# Nanobody mutants against a Bacillota flavodoxin-like protein

The target is a flavodoxin-like domain-containing protein from Bacillota, and the sequence shown may be one domain of it. Its site is a helical face that mixes acidic and hydrophobic side chains, together with a neighboring strand and loop.

Target sequence: MKIEILYTKKSKHIKPVAEAMARWVKTYAKSIDDFDDCNCIDLLIIGFDDSIWKDSQLENFIKHLNRHKVRNLALFNAFYINDHKMQNMIKLCQETDLPLMREQYSFKLTFKQLKEIDQNVIDGARLYVEDMVNLVRDYY

Starting nanobody (VHH): QLQLVESGGGLVQAGGSLRLSCTASGSSRFMGWFRQGPGKEREFVAVIRVDTGFTLYVDSVKGRFTISRDNAKNTLYLQMNSLKSEDTAVYYCAANLNHIHFGEYWGKGTRVTVSS

Predicted complex (target, then binder):
């Protein structure tokens, strides 16, 4: 099974969560800028934060993703106020006919968490990535 | 509002066994066990996804602990075998309705003491 875990560089708080997920499934997290679209991916996981800015880099990455090389797509994000950016990304994936999994992982960043992500968030991320891997493995 | 009630804790000698129970007042998507040892932070132990039966364990308990569920009774179990002194902790039942965050609902805990 080929698993890729990506994050957006502008999403400063998402990188530690992506790295924790990667450790659990014995891979490493990388920026979408470093993504090498060479082979089929069984599970592609993309993390982003919920900035108030339009993130055209993430949107362009999603729009140009080759749906025939990605069998399953999963999203996770950190949001500050609301989950509107996650809902917009889900809509974009649906409009692009990408194989988006039913479950996403969203967590709210509190003022305290802006300096250090709570262990509860890391534990939830580990549960999420293992559950997604299990769902994909059960189809094969 | 989901209510969780743990039971089954106690004192046991190393190498012994205990079974913890957690009764839930409603449905959840994930249920699991956490523990907090003396002077330590709360740590993940085991989780089960209710609809698929998927289970996940922390490495230190793999092969010794088994999480299971009785759907009819809405009861979560943790069978703990080959107990070690480092398993001494307060054990908490936890539940999630989804993957938004872990440990959305918590029980009050049940104490397990493993004597050498």
């Amino acid at each position: 099974m080929k698993i890729e875990i990506l994050y957006t560089k502008k999403s400063k708080h998402i990188k530690p969560v992506a790295e924790a997920m990667a450790r659990w499934v014995k891979t490493y997290a990388k920026s979408i800028d470093d993504f090498d679209d060479c082979n089929c991916i069984d599970l592609l996981i993309i993390g982003f934060d919920d900035s108030i800015w339009k993130d055209s880099q993430l949107e362009n990455f999603i729009k140009h993703l080759n749906r025939h090389k990605v069998r399953n797509l999963a999203l996770f994000n950190a949001f500050y106020i609301n989950d509107h950016k996650m809902q917009n990304m889900i809509k974009l994936c649906q409009e692009t006919d990408l194989p988006l999994m039913r479950e996403q992982y969203s967590f709210k960043l509190t003022f305290k968490q802006l300096k250090e992500i709570d262990q509860n968030v890391i534990d939830g991320a580990r549960l999420y990535v293992e559950d997604m891997v299990n769902l994909v493995r059960d189809y094969y | 509002q989901l209510q969780l009630v743990e039971s089954g804790g106690g004192l046991v000698q190393a190498g012994g066994s205990l079974r913890l129970s957690c009764t839930a007042s409603g449905s959840s998507r994930f249920m699991g066990w956490f523990r907090q040892g003396p002077g330590k932070e709360r740590e993940f132990v085991a989780v089960i996804r209710v609809d698929t039966g998927f289970t996940l364990y922390v490495d230190s308990v793999k092969g010794r602990f088994t999480i299971s569920r009785d759907n009819a009774k809405n009861t979560l179990y943790l069978q703990m075998n080959s107990l070690k002194s480092e398993d001494t902790a307060v054990y908490y039942c936890a539940a999630n309705l989804n993957h938004i965050h872990f440990g959305e609902y918590w029980g009050k805990g049940t104490r397990v003491t493993v004597s050498s």

All structures and binding outcomes here are computed predictions, not measurements. Numbering is sequential along each chain and follows no antibody scheme. Each mutant is made from the best design so far, the incumbent, and compared with it.

## H to L at position 101

This mutation is predicted to destabilize the complex. Binder H101 only grazes target Y105, S106 and N120, yet the leucine mutant has no reliable pose. Such faint contacts do not explain the loss.

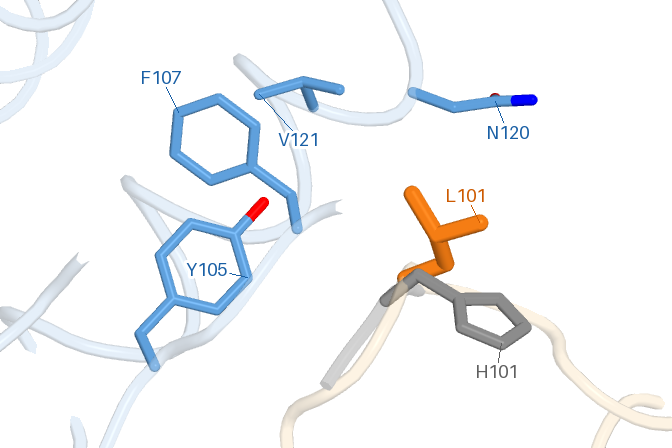
H to L at position 101, with the old side chain gray, the new one orange, and target Y105, F107, N120 and V121 blue. Each close-up shows one of several predicted models, with close polar atoms joined by dashes; a bond that most other predictions lack is treated as absent in the text.

## H to M at position 99

Predicted affinity stays about the same, and the incumbent stands. Histidine lies against target E103 and Y128 and hydrogen-bonds to D131, while methionine lies against L127 and Y128. Hydrophobic contact may make up for the lost bond.

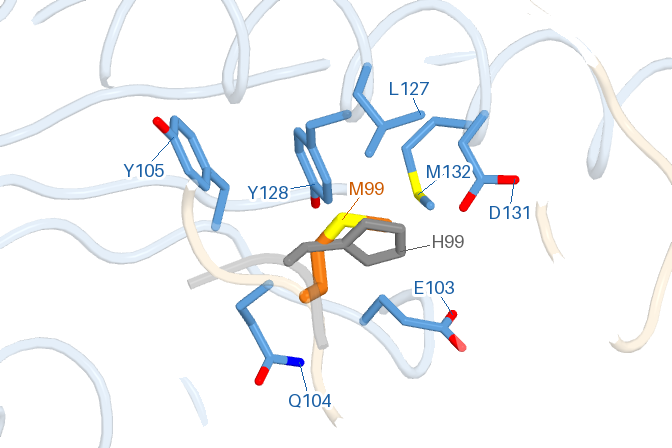
H to M at position 99, with target E103, L127, Y128 and D131.

## F to S at position 54

The prediction reads as a large loss for binding. Binder F54 rests on target E130, D131 and N134, and the mutant cannot be placed with confidence. Serine is probably too small to cover this stretch of helix.

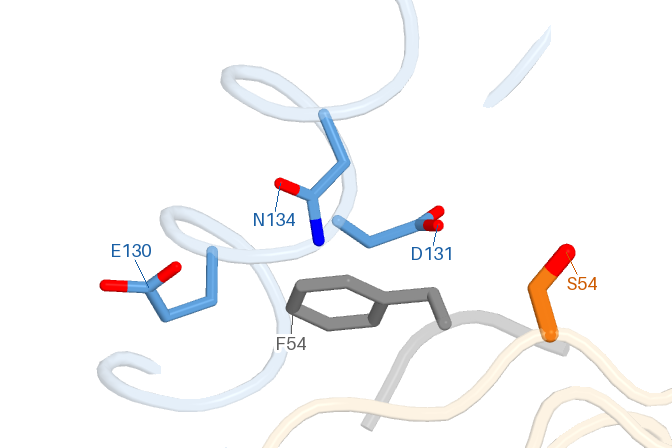
F to S at position 54, with target E130, D131 and N134.

## F to S at position 102

The computed outcome is a much less stable complex. Binder F102 touches target L127 and makes a backbone hydrogen bond to N120, whereas the serine mutant has no dependable pose. Lost packing may matter in this background, though that does not establish a need for a ring.

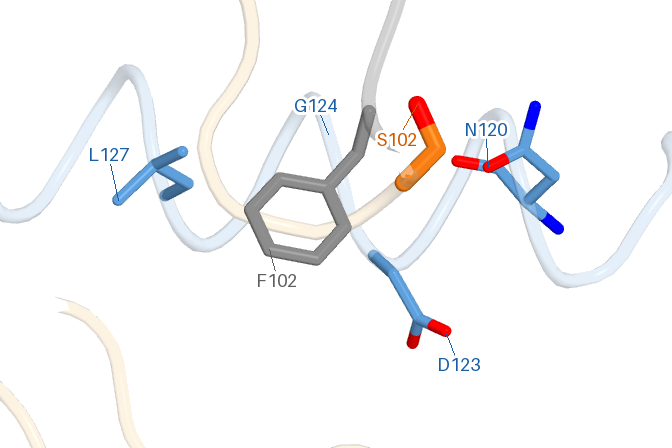
F to S at position 102, overlaid on the earlier pose, with target N120, D123, G124 and L127.

## T to F at position 52

After this mutation, expected affinity is far lower. Threonine just brushes target L135, and with phenylalanine the docking becomes uncertain. There may be no room for a bulky ring here.

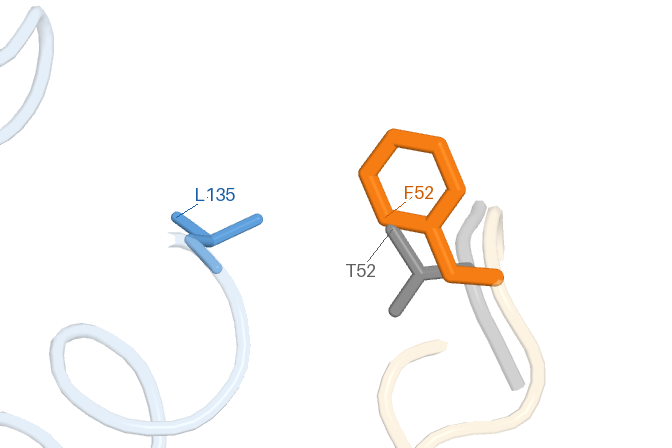
T to F at position 52, overlaid on the earlier pose, with target L135.

## I to N at position 100

This is a large predicted gain for binding, and the mutant becomes the incumbent. Isoleucine scarcely reaches target Y105 and S106, but asparagine hydrogen-bonds to the S106 backbone. Binder H99 also gains contact with target L127. An amide plausibly suits the strand's exposed backbone, to which a hydrocarbon side chain cannot hydrogen-bond.

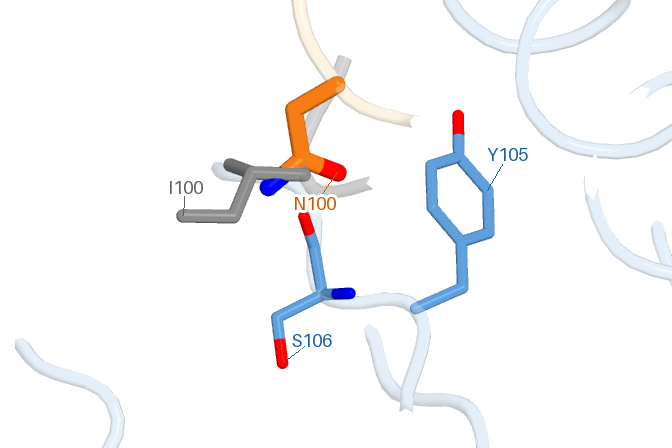
I to N at position 100, with target Y105 and S106.

## R to K at position 49

Lysine destabilizes the modelled complex. Binder R49 forms salt bridges with target E103 and D131, while lysine keeps only the bridge and packing at D131. Arginine's broad guanidinium group likely spans the two carboxylates better than a single amine can.

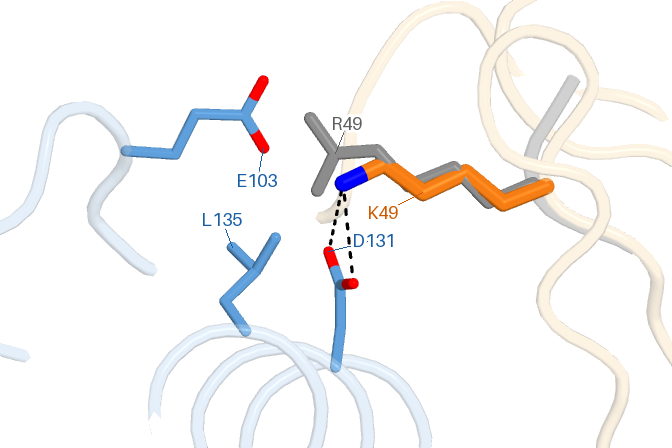
R to K at position 49, with target E103, D131 and L135.

## F to N at position 102

Predicted affinity is higher, and N102 joins N100 in the incumbent. Phenylalanine sits against target D123, G124 and L127, whereas asparagine makes no lasting contact. Binder H101 gains packing on target D123, binder R29 loses its salt bridge to target E103, and binder L56 leaves target E130.

Removing the ring may let the nanobody settle differently, but the contacts do not clearly explain the gain. Serine, tried before N100 was present, also removes the ring, so either the side chain or the background could account for the contrast.

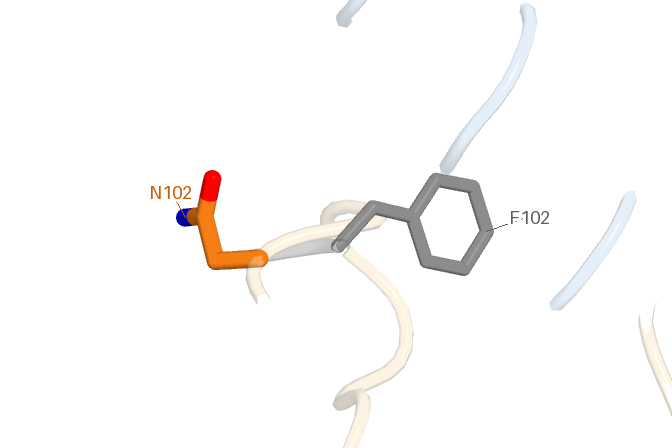
F to N at position 102, with the old binder overlaid on the new pose and no target residue near enough to draw.

## L to D at position 56

Aspartate amounts to a large loss for computed binding. Binder L56 leans on target R126 and L127, and the mutant finds no convincing pose. Leucine's particular fit is probably lost, and a negative charge near target E130 may add to the cost.

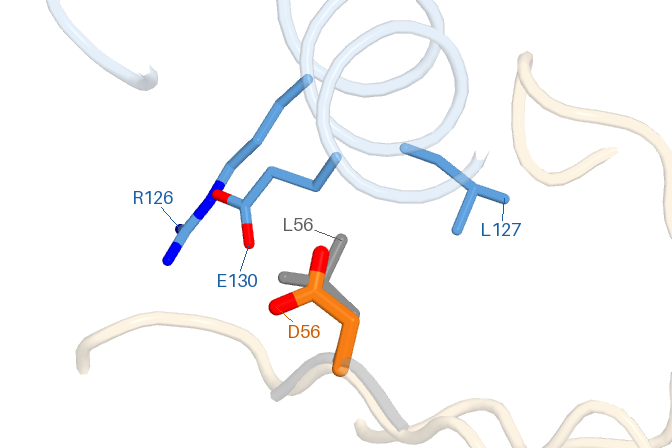
L to D at position 56, overlaid on the earlier pose, with target R126, L127 and E130.

## H to Y at position 99

The predicted outcome is a less stable complex. Both rings contact target E103, Y105, L127, Y128 and D131, and both hydrogen-bond to D131. Binder R29 regains its bridge to target E103 and binder N100 adds a hydrogen bond to target Y105, while binder F30 loses target D131. These changes give no clear reason for the decline.

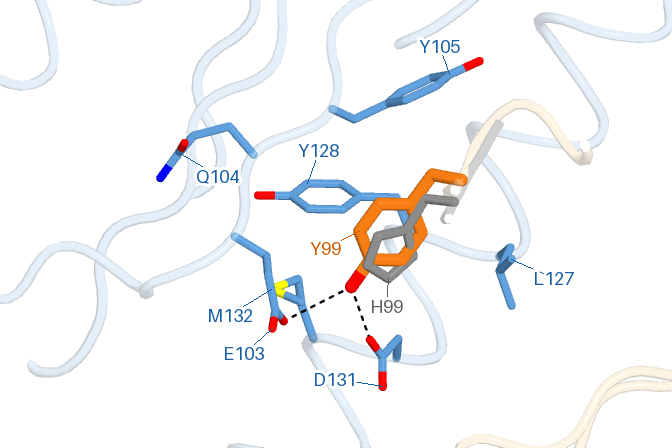
H to Y at position 99, with target E103, Y105, L127, Y128 and D131.

## H to R at position 101

With arginine, modelled affinity is lower. It keeps histidine's packing on target D123 and L127, and adds a salt bridge to D123 and a hydrogen bond to N120. The cost of desolvating and ordering a long, charged side chain may outweigh those additions.

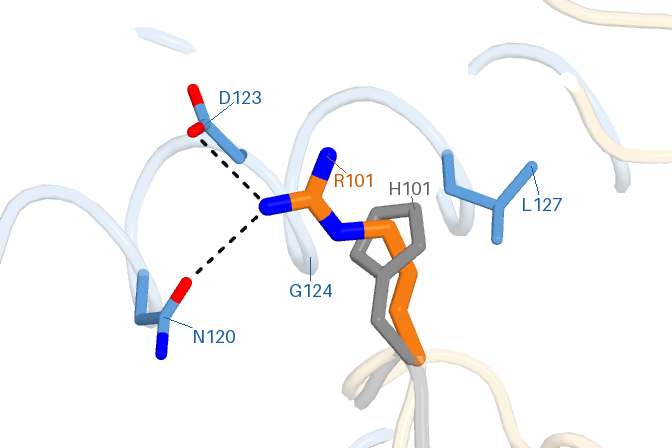
H to R at position 101, with target N120, D123, G124 and L127.

## L to I at position 56

This swap counts as a large predicted loss for binding. Leucine's contact with target R126 and L127 gives way to an unresolved pose. Isoleucine is just as large but branches closer to the backbone, which suggests that shape matters as well as hydrophobicity.

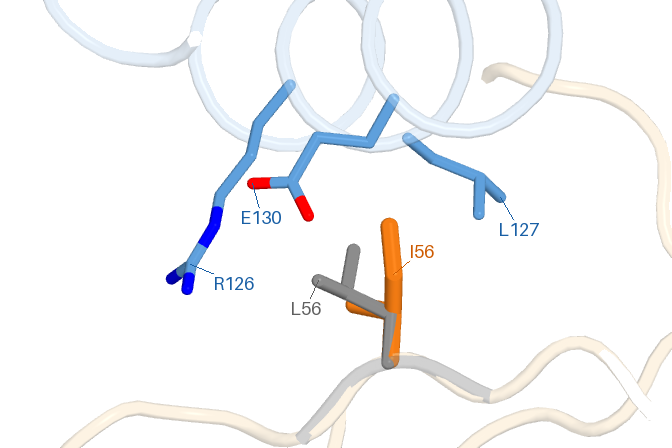
L to I at position 56, overlaid on the earlier pose, with target R126, L127 and E130.

## F to I at position 54

Isoleucine is predicted to destabilize the complex severely. Phenylalanine covers target E130, D131 and N134, and no trustworthy pose emerges for the mutant. A branched aliphatic group presumably cannot reproduce the ring's flat face.

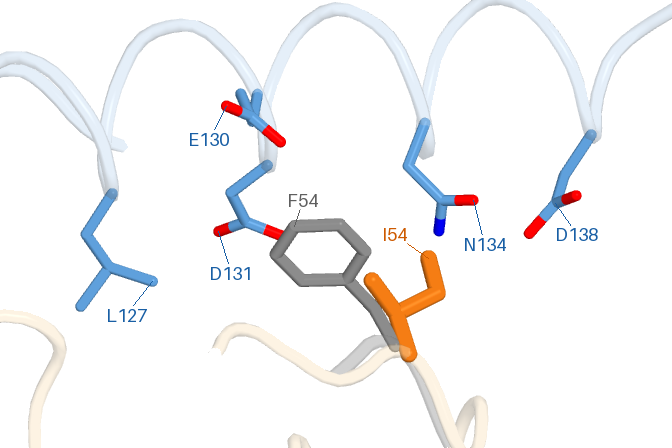
F to I at position 54, overlaid on the earlier pose, with target L127, E130, D131 and N134.

## F to R at position 54

After this mutation, computed affinity is far lower. Arginine could in principle pair with target E130 or D131, where the ring lies, but the mutant's placement is uncertain. Complementary charge seems no substitute for the ring's packing.

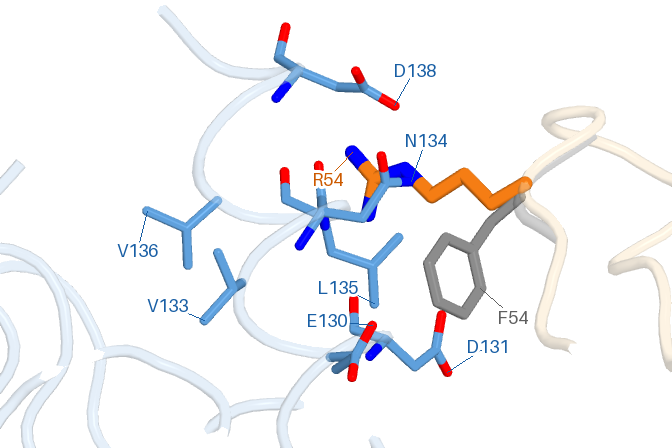
F to R at position 54, overlaid on the earlier pose, with target E130, D131, N134 and D138.

## F to L at position 54

Leucine is a heavy loss for predicted binding. The ring's contacts with target E130, D131 and N134 have no reliable counterpart, since the mutant lacks a settled pose. As with isoleucine, hydrophobicity alone appears insufficient.

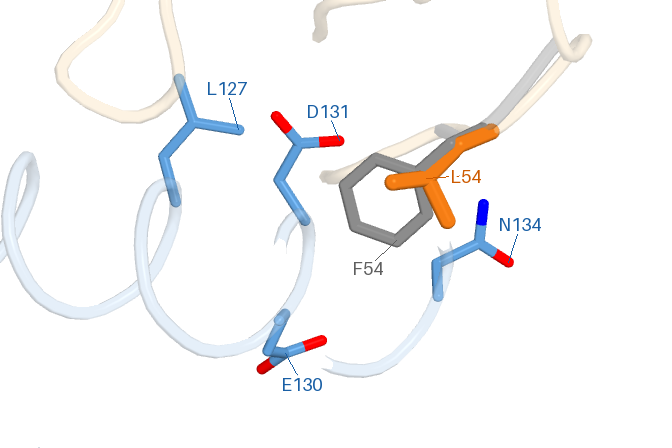
F to L at position 54, overlaid on the earlier pose, with target L127, E130, D131 and N134.

## F to H at position 54

The modelled complex is far less stable. Histidine keeps contact with target N134 and hydrogen-bonds to D138, but gives up E130 and D131. Binder L56 trades target R126 for E130, binder V47 loses target L127, and binder Y57 gains a backbone hydrogen bond to target R126. The smaller, polar ring apparently seats the nanobody less well.

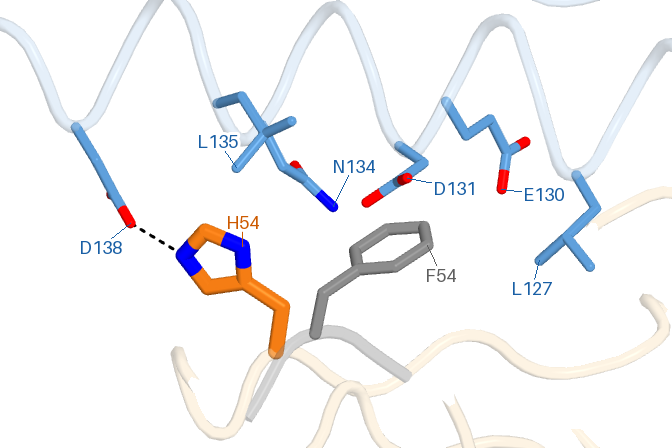
F to H at position 54, with target E130, D131, N134 and D138.

## H to L at position 101, alongside N100 and N102

Expected affinity is higher, and this mutant becomes the incumbent. Like histidine, leucine lies against target D123 and L127. Binder R29 recovers its salt bridge to target E103 and binder F44 reaches target D123, while binder F30 and H99 lose packing on target D131.

The same mutation is unfavorable in the starting design, where position 101 hardly meets the target. With both neighbors changed, it sits against target L127, where a hydrophobic side chain plausibly helps.

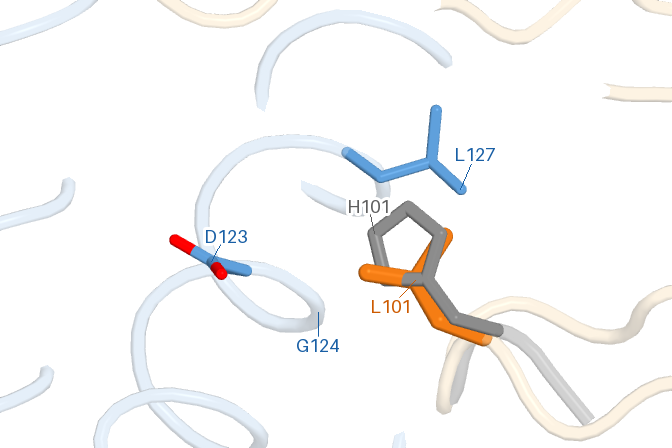
H to L at position 101, with target D123, G124 and L127.

## The design with N100, L101 and N102

The best design of the series carries I to N at position 100, H to L at position 101 and F to N at position 102. Its predicted binding is far better than that of the start, and its interface is modelled with confidence.

Final sequence: QLQLVESGGGLVQAGGSLRLSCTASGSSRFMGWFRQGPGKEREFVAVIRVDTGFTLYVDSVKGRFTISRDNAKNTLYLQMNSLKSEDTAVYYCAANLNHNLNGEYWGKGTRVTVSS

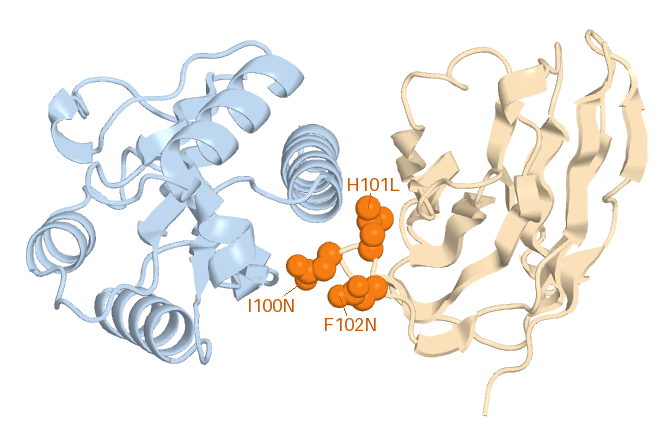
The whole final complex, with the target pale blue, the binder pale orange and the side chains that differ from the start as orange spheres.

## What this target wants from a binder

Along the helix, the predictions favor closely fitting hydrophobic side chains: phenylalanine at binder position 54 over target L127, E130, D131 and N134, and leucine at 56 against target R126 and L127. Binder F30, V47, H99 and L101 also gather around target L127.

Among polar contacts, they favor arginine at binder position 49 to bridge target E103 and D131, and asparagine at 100 to hydrogen-bond with the backbone of target S106. Histidine suits position 99, with methionine about equal in the starting background. Asparagine is favored at 102 with N100 present, and leucine at 101 with both asparagines in place.

The predictions disfavor every tested replacement of binder F54 and L56, even conservative ones. They also argue against lysine at 49, phenylalanine at 52, tyrosine at 99, arginine at 101 and, at least in the starting background, serine at 102. An extra hydrogen bond or salt bridge does not guarantee better predicted binding, and a mutation's effect can reverse when its neighbors change.